# Fitting a Nanobody to a DUF2845 Domain-Containing Protein

A tryptophan set in a loop was the most distinctive residue of the site studied here, on a DUF2845 domain-containing protein from Pseudomonadaceae. The binder was a nanobody (VHH) of 118 residues. All structures and binding effects were predicted by computation, and experiments might show otherwise.

Target sequence: MSPRPLLLLLLLATGTSQAASLRCGSALVSTGSTTHEVRGKCGDPLSVTPLGERQVTDGYGYRQVEFVEEWAYGPWNGMLYFLTFRGGRLDQVDSKRAN

Starting nanobody: QVQLVESGGGLVQAGGSLRLSCAASRSISGFNFMGWYRQAPGKQRELVADINSNGRTNYADSVKGRFTIARDNAKNTAYLQMNSLKPEDTAVYYCNAMQGFSDADDLWGQGTQVTVSS

Numbering ran sequentially along each chain, not by an antibody scheme. All three of the nanobody's binding loops met the target: CDR1 at target W76, C24 and G25; CDR2 along the backbone of target S26, R39, G40 and D44; and CDR3 at target R23, N77 and a largely aromatic cluster. Each variant was made from the best design so far, called the template.

## Variant 1: F31→W

After F31→W in CDR1, the predicted affinity was much lower. Binder F31 had only grazed target W76, and with tryptophan the nanobody could not be placed reliably. So slight a contact did not explain the loss. The template was kept.

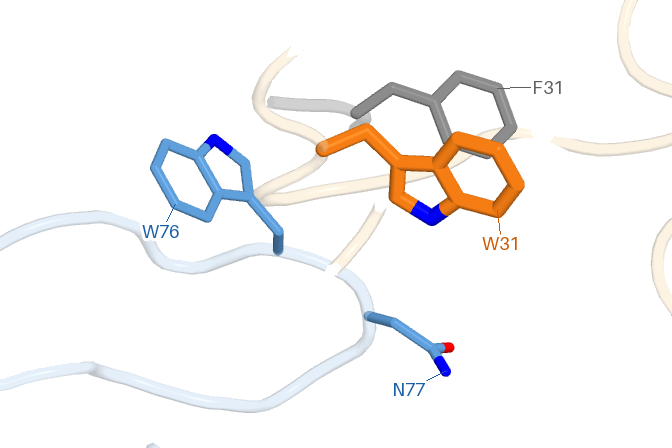
F31→W laid onto the template's pose near target W76 and N77, with the old side chain gray, the new one orange and target residues blue. Each close-up shows one of several predicted models, with close polar atoms joined by dashes; only those that persist from model to model count as bonds in the text.

## Variant 2: Q99→L

Under Q99→L in CDR3, the modelled interface became neither appreciably stronger nor weaker. Glutamine and leucine both rested against target N77, suggesting that this contact did not need an amide. The template retained Q99.

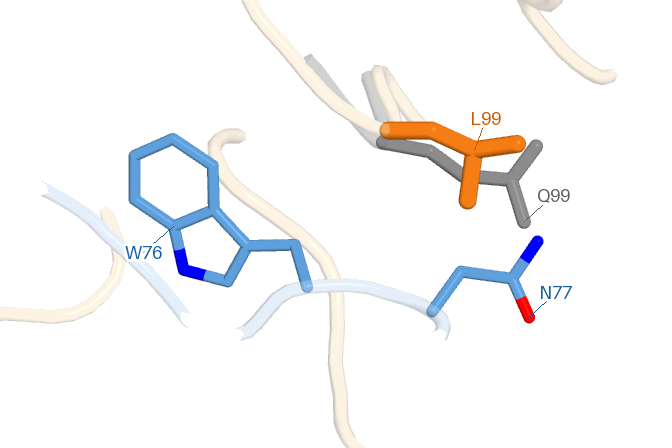
Q99→L beside target W76 and N77.

## Variant 3: R26→P

For R26→P in CDR1, the predicted effect on binding was favorable. Neither residue made a steady contact with the target, so contacts did not explain the gain. Proline restricts the backbone and may have steadied the loop in a useful shape. This variant became the template.

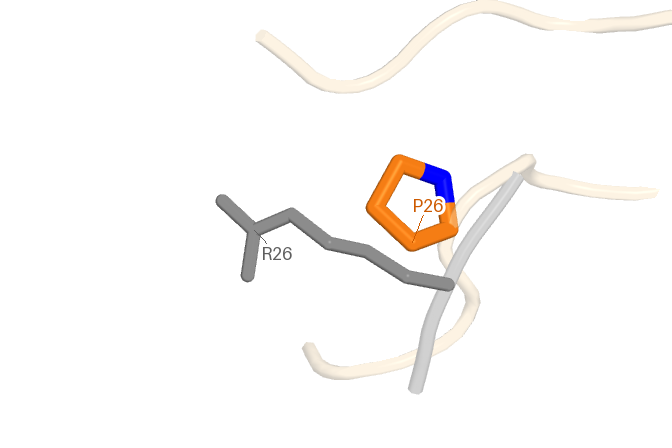
R26→P, with no target residue close enough to be drawn.

## Variant 4: N32→I

After N32→I in CDR1, the computed affinity fell sharply. Binder N32 had lain against target W76, whereas the isoleucine variant had no dependable binding pose. A branched, nonpolar side chain may have fitted poorly beside the indole ring or altered the loop. N32 was retained.

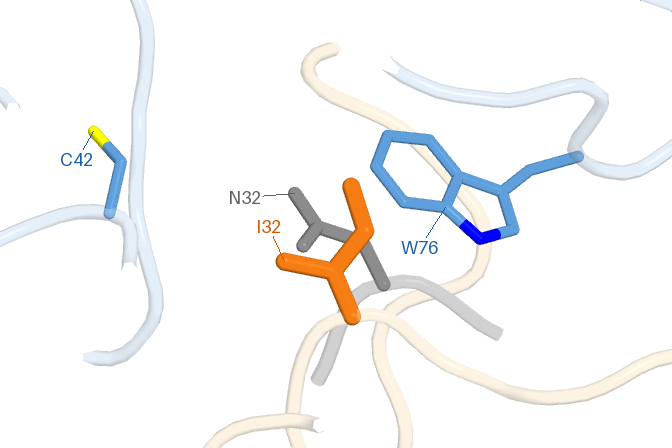
N32→I beside target C42 and W76.

## Variant 5: F101→Y

Under F101→Y in CDR3, the predicted interface became far weaker. Binder F101 had nestled among target L22, C24, Y73, W76 and Y81, with a backbone-to-backbone hydrogen bond to target R23. Tyrosine added only a hydroxyl, yet no convincing complex emerged. This largely hydrophobic pocket probably lacked room or a partner for the polar group. The template kept F101.

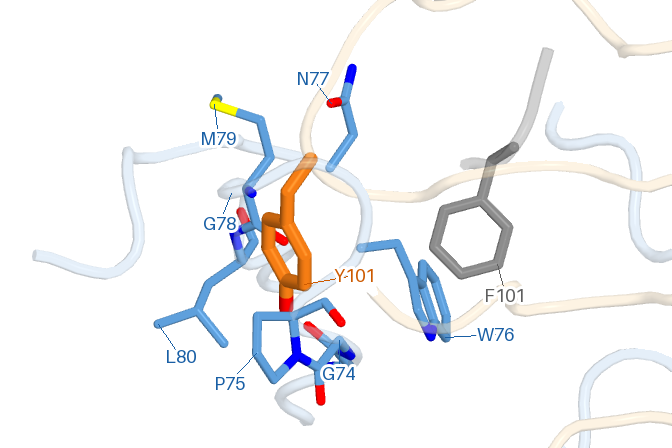
F101→Y laid onto the template's pose, with the target segment from Y73 to L80.

## Variant 6: Q99→T

The substitution Q99→T was computed to favor binding. Threonine kept the contact with target N77, and its backbone gained a hydrogen bond to target Y81. CDR1 also engaged further: binder I28 met target N77, binder S29 hydrogen-bonded to the backbone of target G78, and the backbone of binder F31 bonded to target W76. The shorter, branched side chain may have let both loops settle against the target. T99 joined P26 in the template.

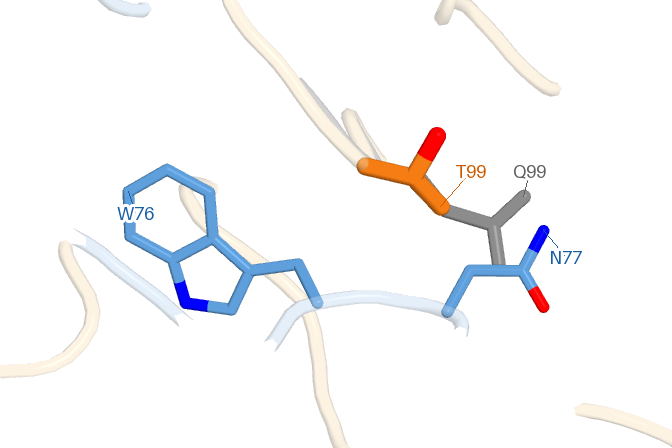
Q99→T beside target W76 and N77.

## Variant 7: S29→L, G30→S, F33→H and T99→R

After S29→L, G30→S and F33→H in CDR1 and T99→R in CDR3, the expected affinity was much lower. Binder S29 had hydrogen-bonded to the target backbone at N77 and G78, and binder G30 at N77. Binder F33 had covered target C24 and G25, while binder T99 had engaged target N77 and Y81. The variant had no reliable pose, and no single substitution could be blamed. None was kept.

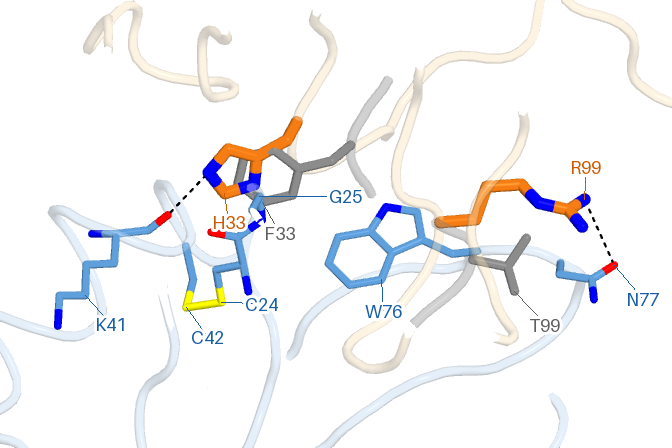
F33→H and T99→R with target C24, G25, K41, C42, W76 and N77.

## Variant 8: F31→W

Under F31→W, now made alongside P26 and T99, the modelled interface stayed about as strong. The backbone hydrogen bond to target W76 survived. Binder S53 gained contact with target W76 and binder R56 bonded to the backbone of target R39, but binder S29 lost its bonds to target N77 and G78. The contrast with variant 1 suggested that tolerance of tryptophan depended on the surrounding loops. The template was unchanged.

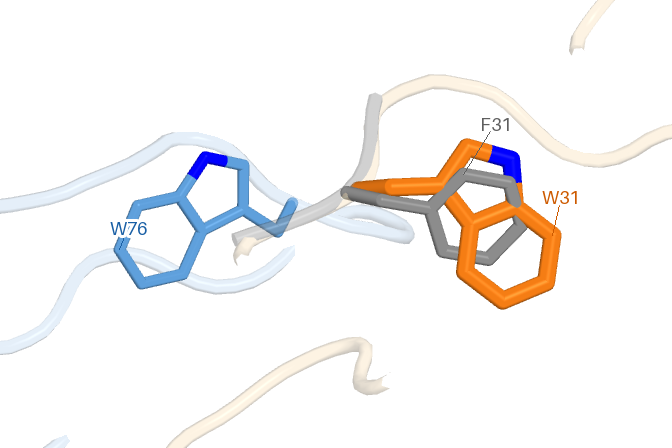
F31→W beside target W76.

## Variant 9: N58→L

For N58→L in CDR2, the predicted effect on binding was strongly unfavorable. Binder N58 had only brushed target S26, whereas leucine lay against target F82, with the nanobody in a different pose. The added hydrophobic surface may have encouraged another, poorer arrangement. N58 stayed.

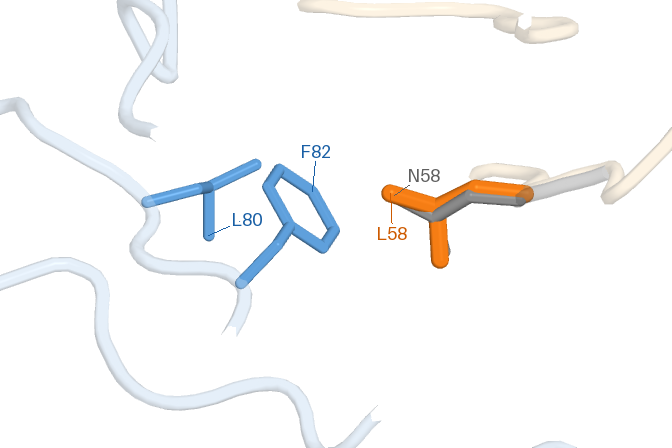
N58→L near target L80 and F82, with the old binder laid onto the new pose.

## Variant 10: M98→Y

After M98→Y in CDR3, the computed affinity was far lower. Methionine had rested on target R23 and G25; tyrosine still touched the arginine and hydrogen-bonded to the glycine's backbone. Binder T99 gained contact with target W76, but the backbone bonds from binder F31 to target W76 and from binder T99 to target Y81 disappeared, as did the packing of binder N54 against target D44. The rigid ring probably shifted the neighboring loops. It was not adopted.

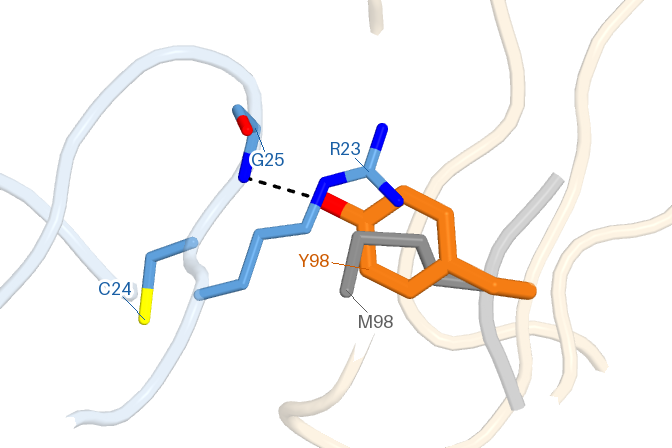
M98→Y beside target R23, C24 and G25.

## Variant 11: M98→W

Under M98→W, the predicted interface became much weaker. Where flexible methionine had fitted against target R23 and G25, tryptophan gave no trustworthy pose. Together with variant 10, this suggested that the position had little room for an aromatic ring. The template was kept.

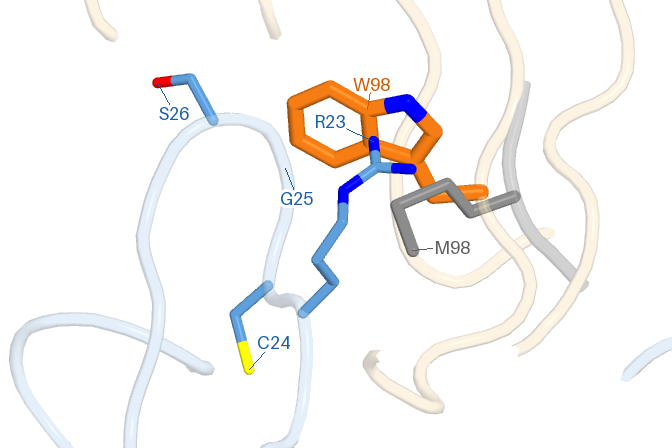
M98→W laid onto the template's pose near target R23, C24, G25 and S26.

## Variant 12: F31→W, M98→Q, T99→L and D103→S

The combination of F31→W in CDR1 with M98→Q, T99→L and D103→S in CDR3 was predicted to favor binding. Binder Q98 lay against target G25 and hydrogen-bonded to its backbone, as tyrosine had bonded there, but without the bulk. Binder W31 kept the backbone bond to target W76, and binder F101 extended its contacts to target C42 and L83.

There were also losses. Binder L99 still touched target N77 but lacked the bond to target Y81, and binder S103 only skimmed target R23, where aspartate had formed a salt bridge. Binder S29 lost its bond to target N77, and binder R56 its packing against target G40. Fuller burial of binder F101 may have outweighed these costs, although no substitution could be credited alone. All four entered the template.

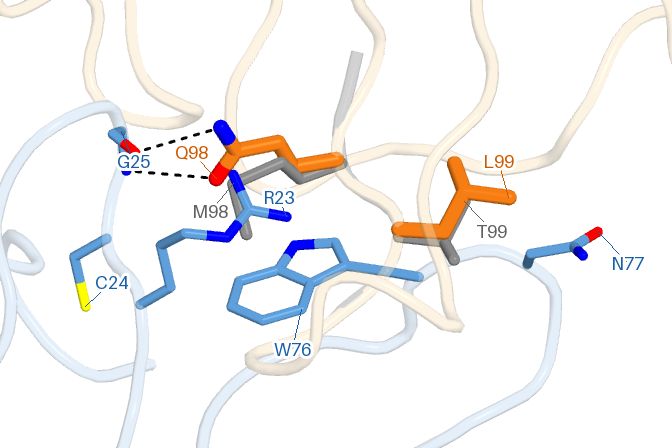
M98→Q and T99→L with target R23, C24, G25, W76 and N77.

## Variant 13: N52→A

After N52→A in CDR2, the expected affinity was lower. Binder N52 had lightly touched target C42 and G43, while alanine made no lasting contact. Binder D50 gained a hydrogen bond to the backbone of target S26, but binder N54 lost its bond to that of target D44. The asparagine may therefore have helped position its own loop, and it was retained.

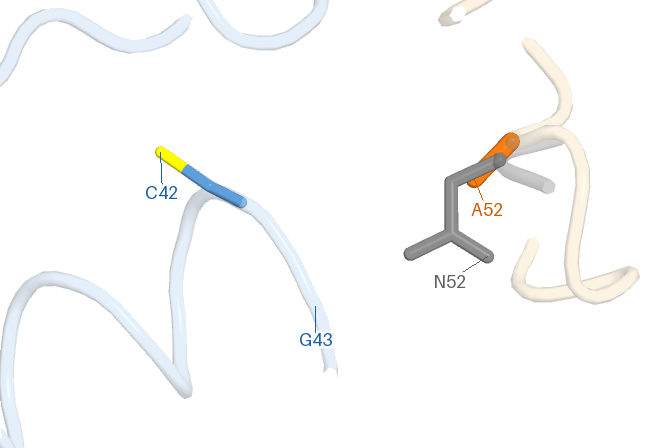
N52→A beside target C42 and G43.

## Variant 14: N32→R, Q98→E, F101→D and S102→K

Under N32→R in CDR1 and Q98→E, F101→D and S102→K in CDR3, the modelled interface became far weaker. Charges replaced neutral residues that had met, respectively, the target's W76, G25, hydrophobic pocket and, marginally, R23. No credible pose remained. The cost of burying aspartate in the pocket was a plausible cause, though not one tested alone. The set was discarded.

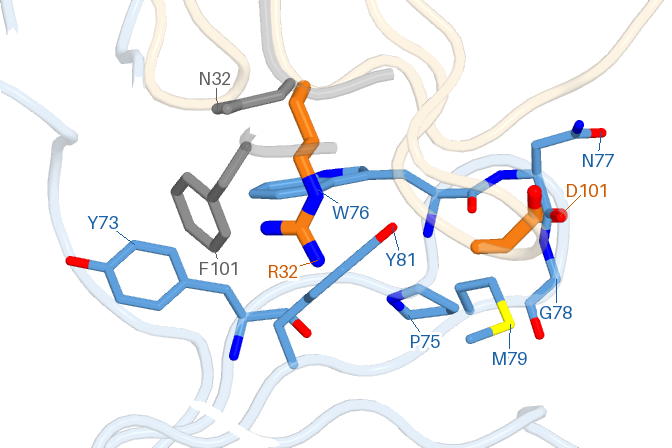
F101→D and N32→R laid onto the template's pose near target residues including Y73, W76 and Y81.

## Variant 15: N54→H, R56→H, G100→I and F101→W

For N54→H and R56→H in CDR2 with G100→I and F101→W in CDR3, the computed effect on binding was highly unfavorable. Binder N54 and R56 had hydrogen-bonded to the target backbone at D44 and G40, respectively. Binder G100, next to the pocket-filling F101, had just reached target R23, W76 and Y81. The variant could not be positioned with confidence, perhaps through crowding at the pocket, loss of the CDR2 bonds, or both. The template stood.

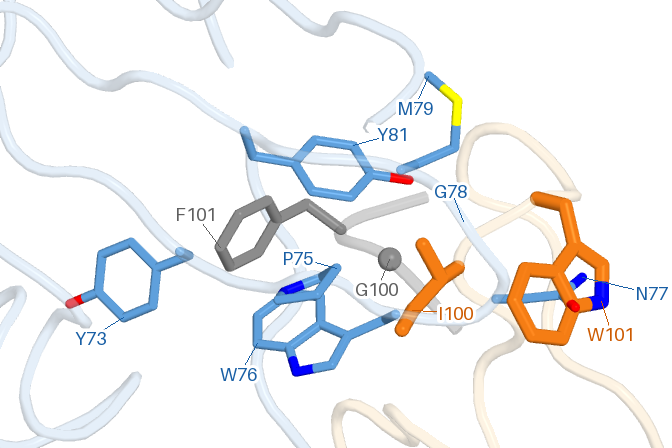
F101→W and G100→I laid onto the template's pose near target residues including Y73, W76 and Y81.

## Variant 16: F33→T

After F33→T in CDR1, the predicted affinity was much lower. Phenylalanine had spanned target C24 and G25, whereas threonine reached only the glycine. New packing of binder N54 against target G43 and a hydrogen bond from binder N58 to target S26 did not compensate. Glycine leaves the backbone exposed, and a broad ring probably covered that surface better. F33 was kept.

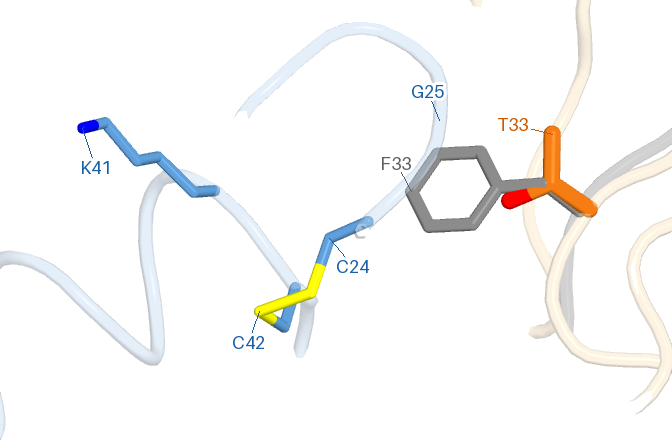
F33→T beside target C24, G25, K41 and C42.

## The resulting design

Variant 12 was the best overall, with a confidently modelled interface and far better predicted binding than the start. It carried R26→P, F31→W, M98→Q, Q99→L (by way of threonine) and D103→S.

Final nanobody: QVQLVESGGGLVQAGGSLRLSCAASPSISGWNFMGWYRQAPGKQRELVADINSNGRTNYADSVKGRFTIARDNAKNTAYLQMNSLKPEDTAVYYCNAQLGFSSADDLWGQGTQVTVSS

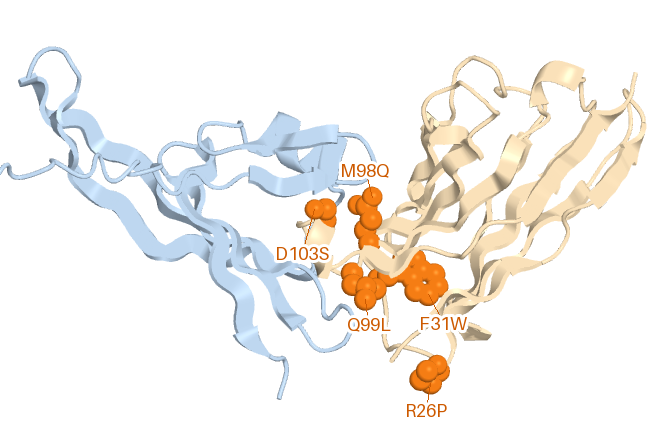
The final complex, with the target pale blue, the binder pale orange and side chains that differ from the start as orange spheres.

## What this target wants from a binder

The predictions favored phenylalanine at binder position 101, seated among target L22, C24, C42, Y73, W76, Y81 and L83. Around it, they favored a broad ring at binder 33 over target C24 and G25, a small amide at binder 32 against target W76, and a slender side chain at binder 98 beside target G25. Binder 99 accepted threonine or leucine against target N77, with leucine advancing only in combination.

The polar contacts were largely to the target backbone: binder G30 to target N77, binder N54 to target D44, binder R56 to target G40 and binder Q98 to target G25. Binder D106 retained a salt bridge to target R23. Binder P26 and N52 were favored despite little or no contact, possibly for shaping their loops.

The predictions disfavored even an added hydroxyl at binder 101, along with aromatic bulk at 98, isoleucine at 32, threonine at 33, alanine at 52 and leucine at 58. They also suggested judging each substitution in its context, since tryptophan at binder 31 was costly in one template, neutral in another and present in the best design.